# Fitting a minibinder to a penicillinase repressor

This site on the penicillinase repressor from Pseudomonadota mixes leucines and phenylalanines with charged side chains and loop backbone. A binder has to cover the greasy surface without stranding polar groups that water would otherwise satisfy.

The target sequence: MPPRPSNAELELLKCLWRQQPLSARELHNAVGESLEWSYSSTRKTLERMLEKGLVQTLDHHGLMVFRAAVGKLPTLAALSADFARRVLEIDGPLPVQAFADSRLLDDEELGQLEAMLRDADQERSQ

The starting 92-residue minibinder: SDEIEFFFNLMGSDKKKKIAKVAVKIGRKIVKKSGGKLSKKEATEEGYEDAMKELKKKGLIPDDDSKISKSTKLLIKLAAQAGVNQAYAAMN

Predicted complex (target, then binder):
């Protein structure tokens, strides 16, 4: 399984999950100004994400573009399970209502996340 | 602390980020004020109530509890709990 994304890496993944593939410039324009970091910082972060297996590159008409190499739901499930266990110290799965009103997930995806969290919790309870 | 804010930012909008930040801070403050004498459960309950009060004062949630969504109330409670747990861990 790929390493946990950093905060900056997750912001880039969120952009890609909304719309992919994207060039390094397009990703920078989406997040670089809000993070107050340079284009070279965005490129360095993308290089690190490549090394970690979080993104992959494609050649699109001679331009290097990026896709997420990790799925949105598996990534959220893993982050949620770790957070619930380690930070919140609860015995059960994180309530998916915490993601309600999120523009990241629709209702079908919330249901899928709930099932994934329930299955992961049952495996841990054995 | 950055990890807690990161996770709650993931679950919500910019407004929910601000809400979670307030609740985490208040959860930590309750533990400090009590000198660690409250249980985690007691501190979380007090932190939730104080966070609700402060958030209404800041205009980040409605004054009328019936107009506050279940997901927002859950967010506030989880954020207060995270702040409490973080503060107790720091006492080691």
């Amino acid at each position: 399984m790929p390493p946990r994304p950093s905060n900056a890496e997750l912001e880039l993944l969120k952009c890609l999950w909304r719309q992919q593939p994207l060039s390094a410039r397009e990703l920078h324009n989406a997040v670089g100004e809000s993070l107050e970091w340079s284009y070279s910082s965005t490129r360095k972060t993308l290089e690190r994400m490549l090394e970690k297996g979080l993104v992959q590159t494609l050649d699109h008409h001679g331009l290097m573009v990026f896709r997420a190499a990790v799925g949105k739901l598996p990534t959220l499930a893993a982050l949620s399970a770790d957070f619930a266990r380690r930070v919140l110290e609860i015995d059960g799965p994180l309530p998916v209502q915490a993601f309600a009103d999120s523009r990241l997930l629709d209702d079908e995806e919330l249901g899928q996340l709930e099932a994934m969290l329930r299955d992961a919790d049952q495996e841990r309870s054995q | 602390s950055d990890e807690i804010e990161f996770f709650f930012n993931l679950m919500g909008s910019d407004k929910k980020k601000k809400i979670a930040k307030v609740a985490v801070k208040i959860g930590r403050k309750i533990v400090k004020k009590s000198g660690g004498k409250l249980s985690k459960k007691e501190a979380t309950e007090e932190g939730y109530e104080d966070a609700m009060k402060e958030l209404k004062k800041k205009g980040l949630i409605p004054d009328d509890d019936s107009k506050i969504s279940k997901s927002t109330k859950l967010l506030i409670k989880l954020a207060a709990q995270a702040g409490v747990n973080q503060a107790y861990a720091a006492m080691n």

All structures and binding effects here are computed, and none is measured. Each candidate is compared with the parent, the best design so far. Edits always refer to binder residues.

## E3->D and Q81->M

What happens with E3->D in helix 1 and Q81->M in helix 4? The pair is predicted to be neutral, and the parent stays. Binder E3 forms a salt bridge with target R86 but lies near the like-charged D82. The shorter aspartate pairs with both target R4 and R86. Methionine keeps glutamine's packing on target L88 but loses its backbone hydrogen bond there.

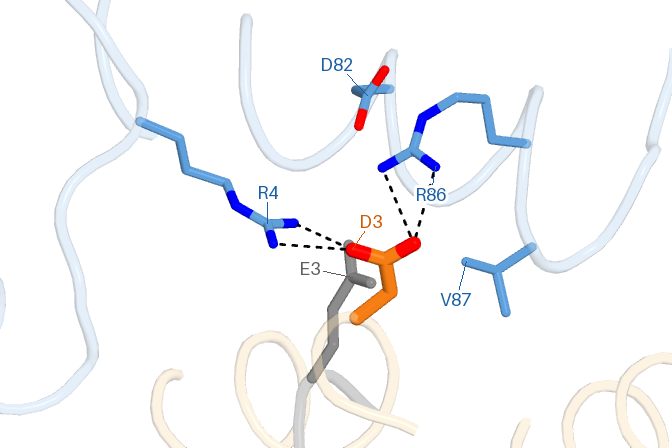
E3->D beside target R4, D82, R86 and V87, with the old side chain gray, the new one orange and target residues blue. Each close-up shows one of several predicted models, with close polar atoms joined by dashes; only those that persist from model to model count as bonds in the text.

## K25->D

Does reversing a charge in helix 2 with K25->D matter? Predicted affinity is about unchanged, and the edit is set aside. Neither side chain makes steady contact with the target, which probably explains the tolerance. Elsewhere, binder L10 gains packing on target F99.

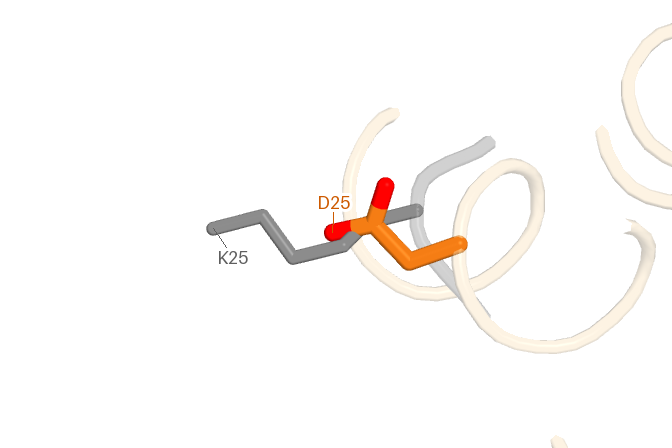
K25->D, with no target residue near enough to draw.

## F7->I

How does F7->I in helix 1 fare? Predicted affinity falls sharply. The parent's phenylalanine lies against target L79, S80, F83 and L94, whereas the candidate cannot be placed confidently. Isoleucine is also hydrophobic, but probably lacks the reach and flat face to cover this patch.

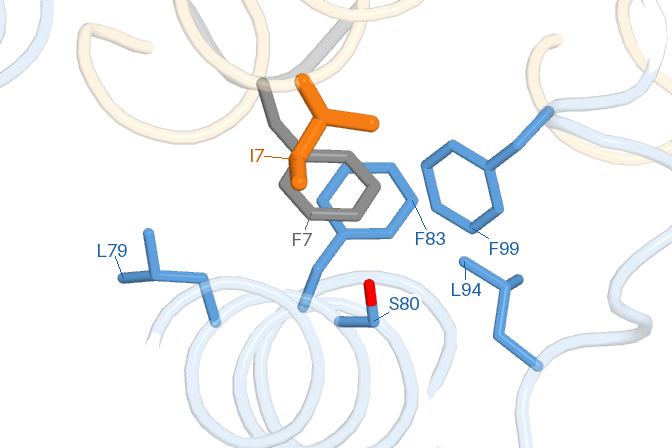
F7->I among target L79, S80, F83, L94 and F99.

## S71->D and A82->Y

What follows from S71->D and A82->Y, both in helix 4? The candidate is a far poorer predicted binder, with no reliable placement. In the parent, S71 hydrogen-bonds to target D101, and A82 just grazes target V87 and L88. Aspartate could repel D101 and tyrosine could crowd its neighbors, but their effects cannot be separated.

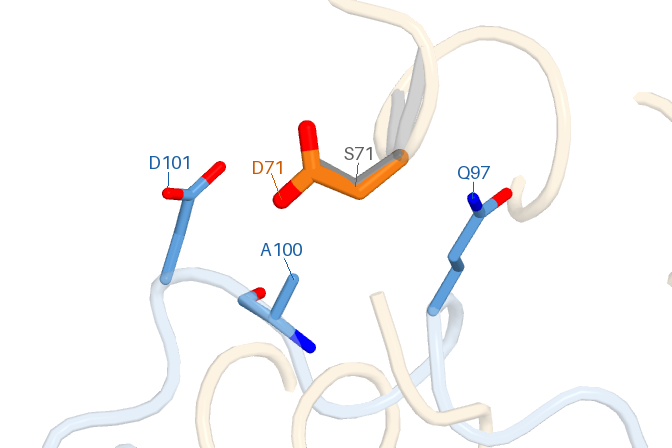
S71->D laid onto the parent's pose, near target Q97, A100 and D101.

## E3->V and Q81->F

What about E3->V together with Q81->F? They are expected to hurt badly, and the binding mode becomes uncertain. Valine cannot make the salt bridge to target R86, and phenylalanine cannot hydrogen-bond to the backbone of target L88. Methionine also gave up that hydrogen bond, so lost charge or added ring bulk is the likelier cause.

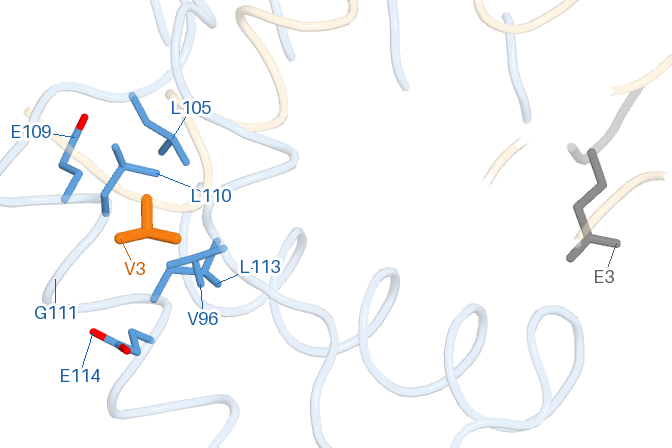
E3->V laid onto the parent's pose, with target V96, L105, E109 and L113 among the residues drawn.

## L10->W and L74->N

How do L10->W in helix 1 and L74->N in helix 4 compare? The candidate comes out far behind in the prediction and has no dependable pose. In the parent, binder L10 meets the target's own L10 and L76, while binder L74 rests on target P95, Q97 and A98. Tryptophan may be too large, asparagine too polar, or both.

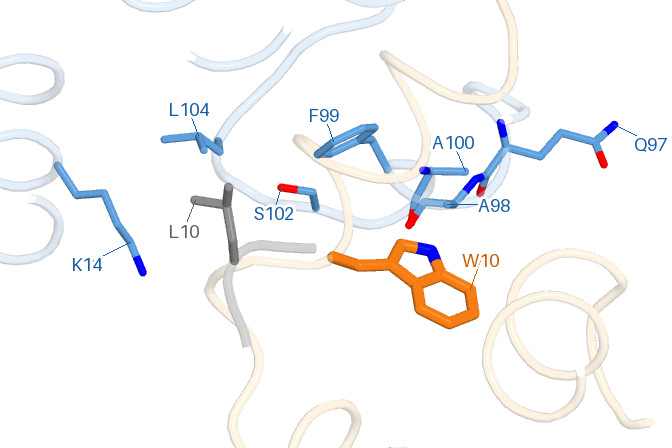
L10->W laid onto the parent's pose, near target K14, F99, S102 and L104.

## A82->S

What does A82->S do alone? It is predicted to be strongly deleterious, leaving the complex poorly defined. Alanine's faint contact with target V87 and L88 does not explain so large an effect. A hydroxyl may be unwelcome beside these nonpolar residues, or serine may weaken helix 4.

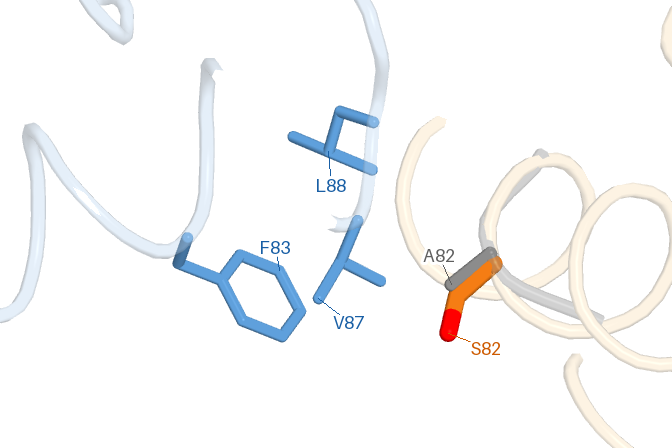
A82->S laid onto the parent's pose, near target F83, V87 and L88.

## S69->L and S71->A

Where do the loop edit S69->L and the nearby S71->A lead? Predicted affinity drops steeply, and no trustworthy pose emerges. Binder S69 only brushes target D101, while S71 hydrogen-bonds to it. Both edits remove a hydroxyl near that carboxylate, and either could be responsible.

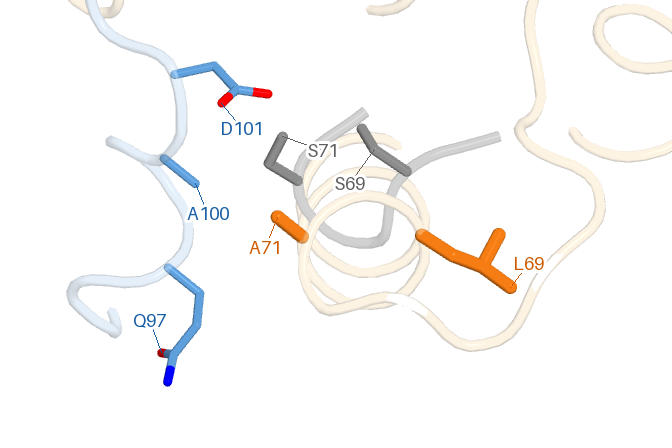
S69->L and S71->A near target Q97, A100 and D101.

## G12->L

What comes of G12->L, in the loop after helix 1? Predicted affinity rises greatly, and this candidate becomes the parent. Glycine has no steady target contact, but leucine packs on target F99. Binder F7 and F8 now reach that ring too, and binder M11 gains a backbone hydrogen bond to target S102.

Meanwhile, M11 leaves target A98, and target D101 loses its salt bridge with binder K16 and its hydrogen bond with binder S71. Enclosing F99 in nonpolar side chains appears to outweigh these losses.

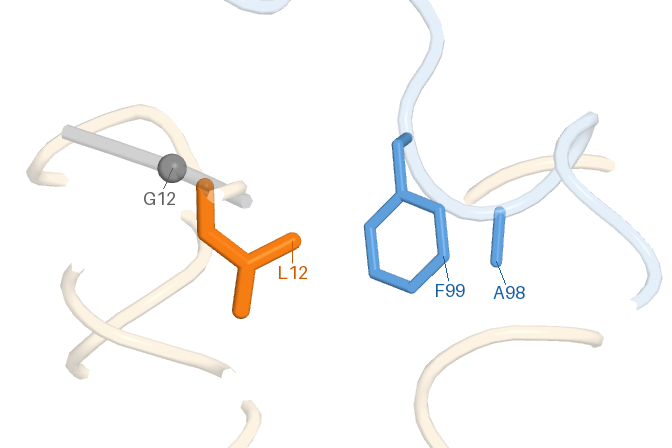
G12->L beside target A98 and F99.

## E3->D and Q86->H

How does E3->D fare with Q86->H in helix 4? The candidate is a better predicted binder, and both edits pass into the new parent. Aspartate again pairs with target R4 and R86, shedding glutamate's closeness to target D82 and its packing on V87. Binder position 86 has no steady target contact before or after.

Improved charge pairing is plausible, but E3->D was earlier part of a neutral pair, and neither edit is tested alone.

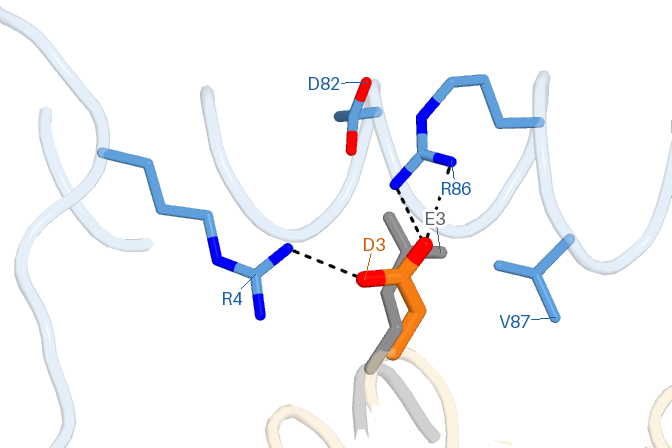
E3->D near target R4, D82, R86 and V87.

## F6->W and S13->G

What is the effect of F6->W in helix 1 with S13->G in the following loop? This candidate comes out behind in the prediction. Phenylalanine packs on target R4, N7, L10 and L79. Tryptophan keeps R4 and L79, adds packing on P5, and hydrogen-bonds to N7 and the P5 backbone, but no longer packs on N7 or L10. Glycine loses serine's slight touch on target D101. Lost packing or a looser loop may outweigh the new hydrogen bonds.

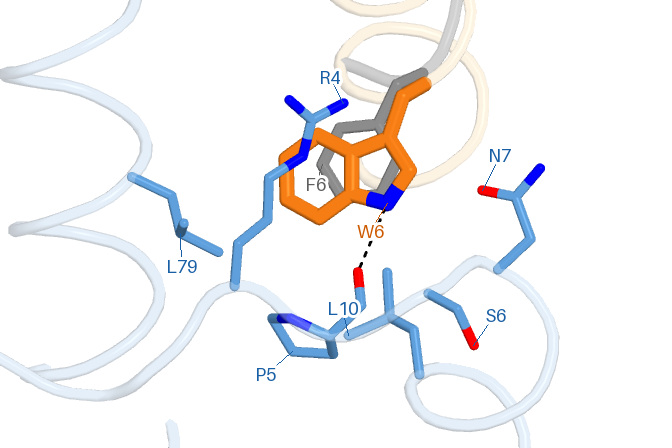
F6->W among target R4, P5, S6, N7, L10 and L79.

## Q81->M

What does Q81->M do by itself? It is predicted to be neutral and is not kept. Packing on target L88 again survives while the backbone hydrogen bond disappears. That bond may add little, or methionine's nonpolar surface may compensate.

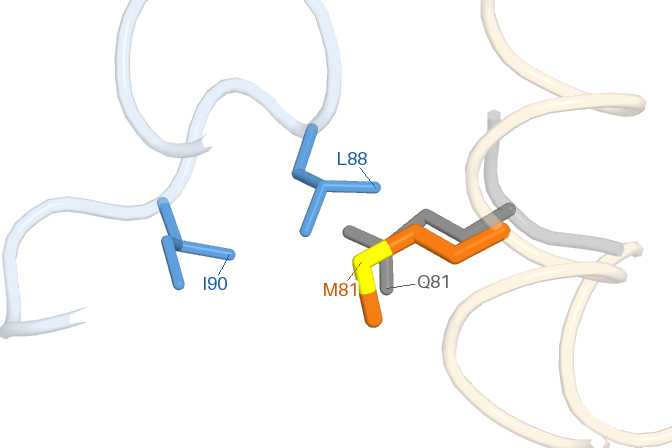
Q81->M beside target L88 and I90.

## L12->F

How does the loop respond to L12->F? The edit is expected to hurt considerably. Phenylalanine still packs on target F99, but binder F8 loses that ring and binder F7 loses target L79, although binder L78 gains target L88. The larger, stiffer side chain probably disturbs the neighboring packing that leucine supports.

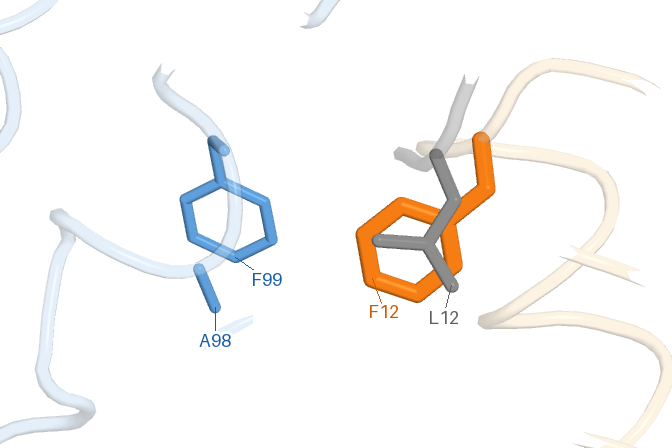
L12->F beside target A98 and F99.

## I4->K

What happens with I4->K in helix 1? The result is a much poorer predicted binder whose position on the target is uncertain. Isoleucine packs on target V87. Lysine likely fits that nonpolar contact badly, and it adds positive charge near the target arginines that binder D3 engages.

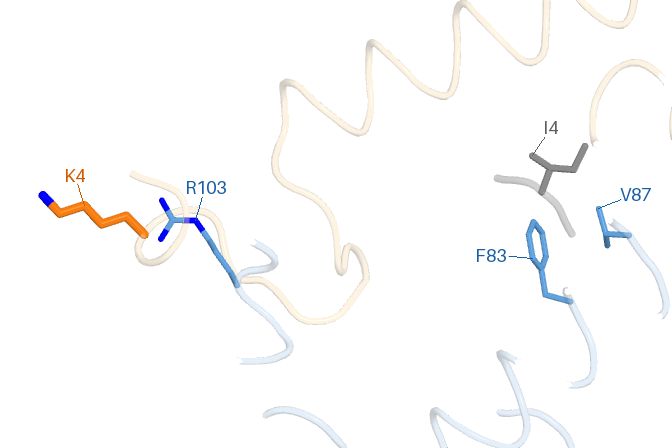
I4->K laid onto the parent's pose, with target F83, V87 and R103.

## M11->Y and N85->E

What do M11->Y in helix 1 and N85->E in helix 4 bring? Together they are predicted to be highly deleterious, and no convincing pose is found. In the parent, M11 packs on target F99, and N85 hydrogen-bonds to the backbone of target V87 and L88. Tyrosine may crowd F99, while glutamate cannot donate hydrogen bonds and could repel target E89. Either edit might account for the loss.

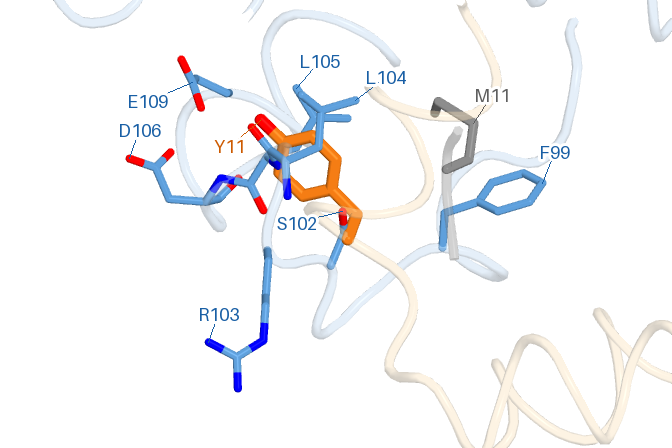
M11->Y laid onto the parent's pose, near target F99, S102, L104 and L105.

## N85->L

How does N85->L compare? It comes out about level in the prediction, so asparagine stays. Leucine exchanges the backbone hydrogen bonds for packing on target L88 and E89, while binder I4 loses target V87. Packing seems able to stand in for hydrogen bonding here.

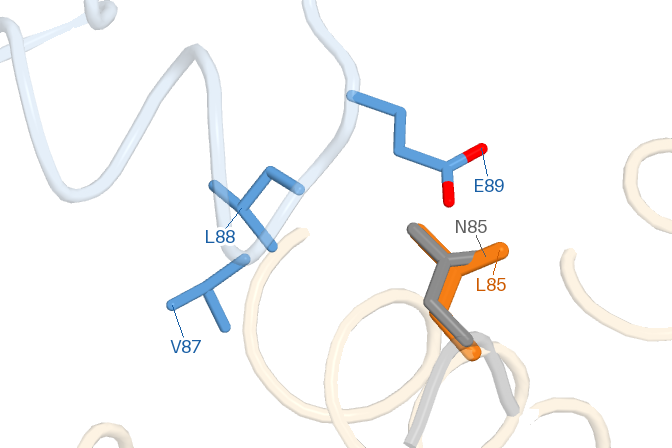
N85->L beside target V87, L88 and E89.

## A82->T

What does A82->T change? Predicted affinity falls, and the parent is retained. Threonine packs on target V87, which alanine only skims, but binder F6 loses target R4. Like serine and tyrosine, threonine adds size and a hydroxyl, suggesting that this position suits a small, nonpolar, helix-forming residue.

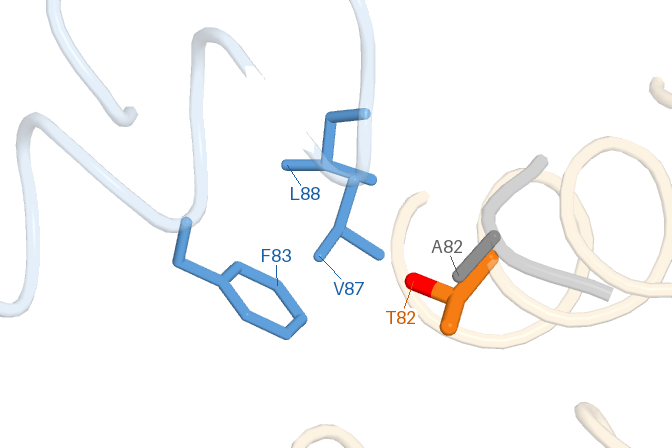
A82->T near target F83, V87 and L88.

## The resulting design

The best design carries G12->L, E3->D and Q86->H. Its predicted affinity is far above that of the starting design, and its interface is modelled with confidence.

Its sequence: SDDIEFFFNLMLSDKKKKIAKVAVKIGRKIVKKSGGKLSKKEATEEGYEDAMKELKKKGLIPDDDSKISKSTKLLIKLAAQAGVNHAYAAMN

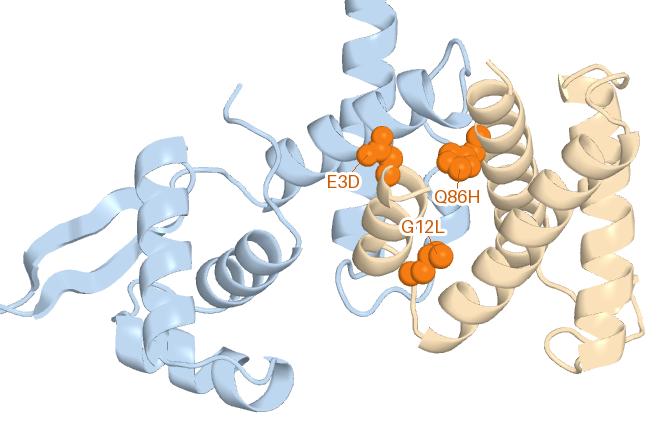
The whole final complex, with the target pale blue, the binder pale orange and side chains that differ from the start as orange spheres.

## What this target wants

The predictions favor a closely fitted hydrophobic face on binder helix 1 and the loop after it. An aromatic F7 covers target L79, F83 and L94, and joins binder F8, M11 and L12 around target F99. Position 12 does much better with leucine than with glycine or phenylalanine. Binder I4 supplies nonpolar contact with target V87, while binder F6 and L10 cover the region around target L10.

At the edges, the favored design sets an acidic residue at position 3 against target R4 and R86, binder K40 against target E89, and binder K16 and S71 against target loop backbone. In helix 4, L74 and L78 rest on target P95. Position 81 accepts glutamine or methionine, and position 85 asparagine or leucine.

The predictions argue against isoleucine at binder position 7, lysine at 4, and serine or threonine in place of A82. Larger rings at 6, 10, 11 and 81 also warrant caution, although each was tried only alongside another edit.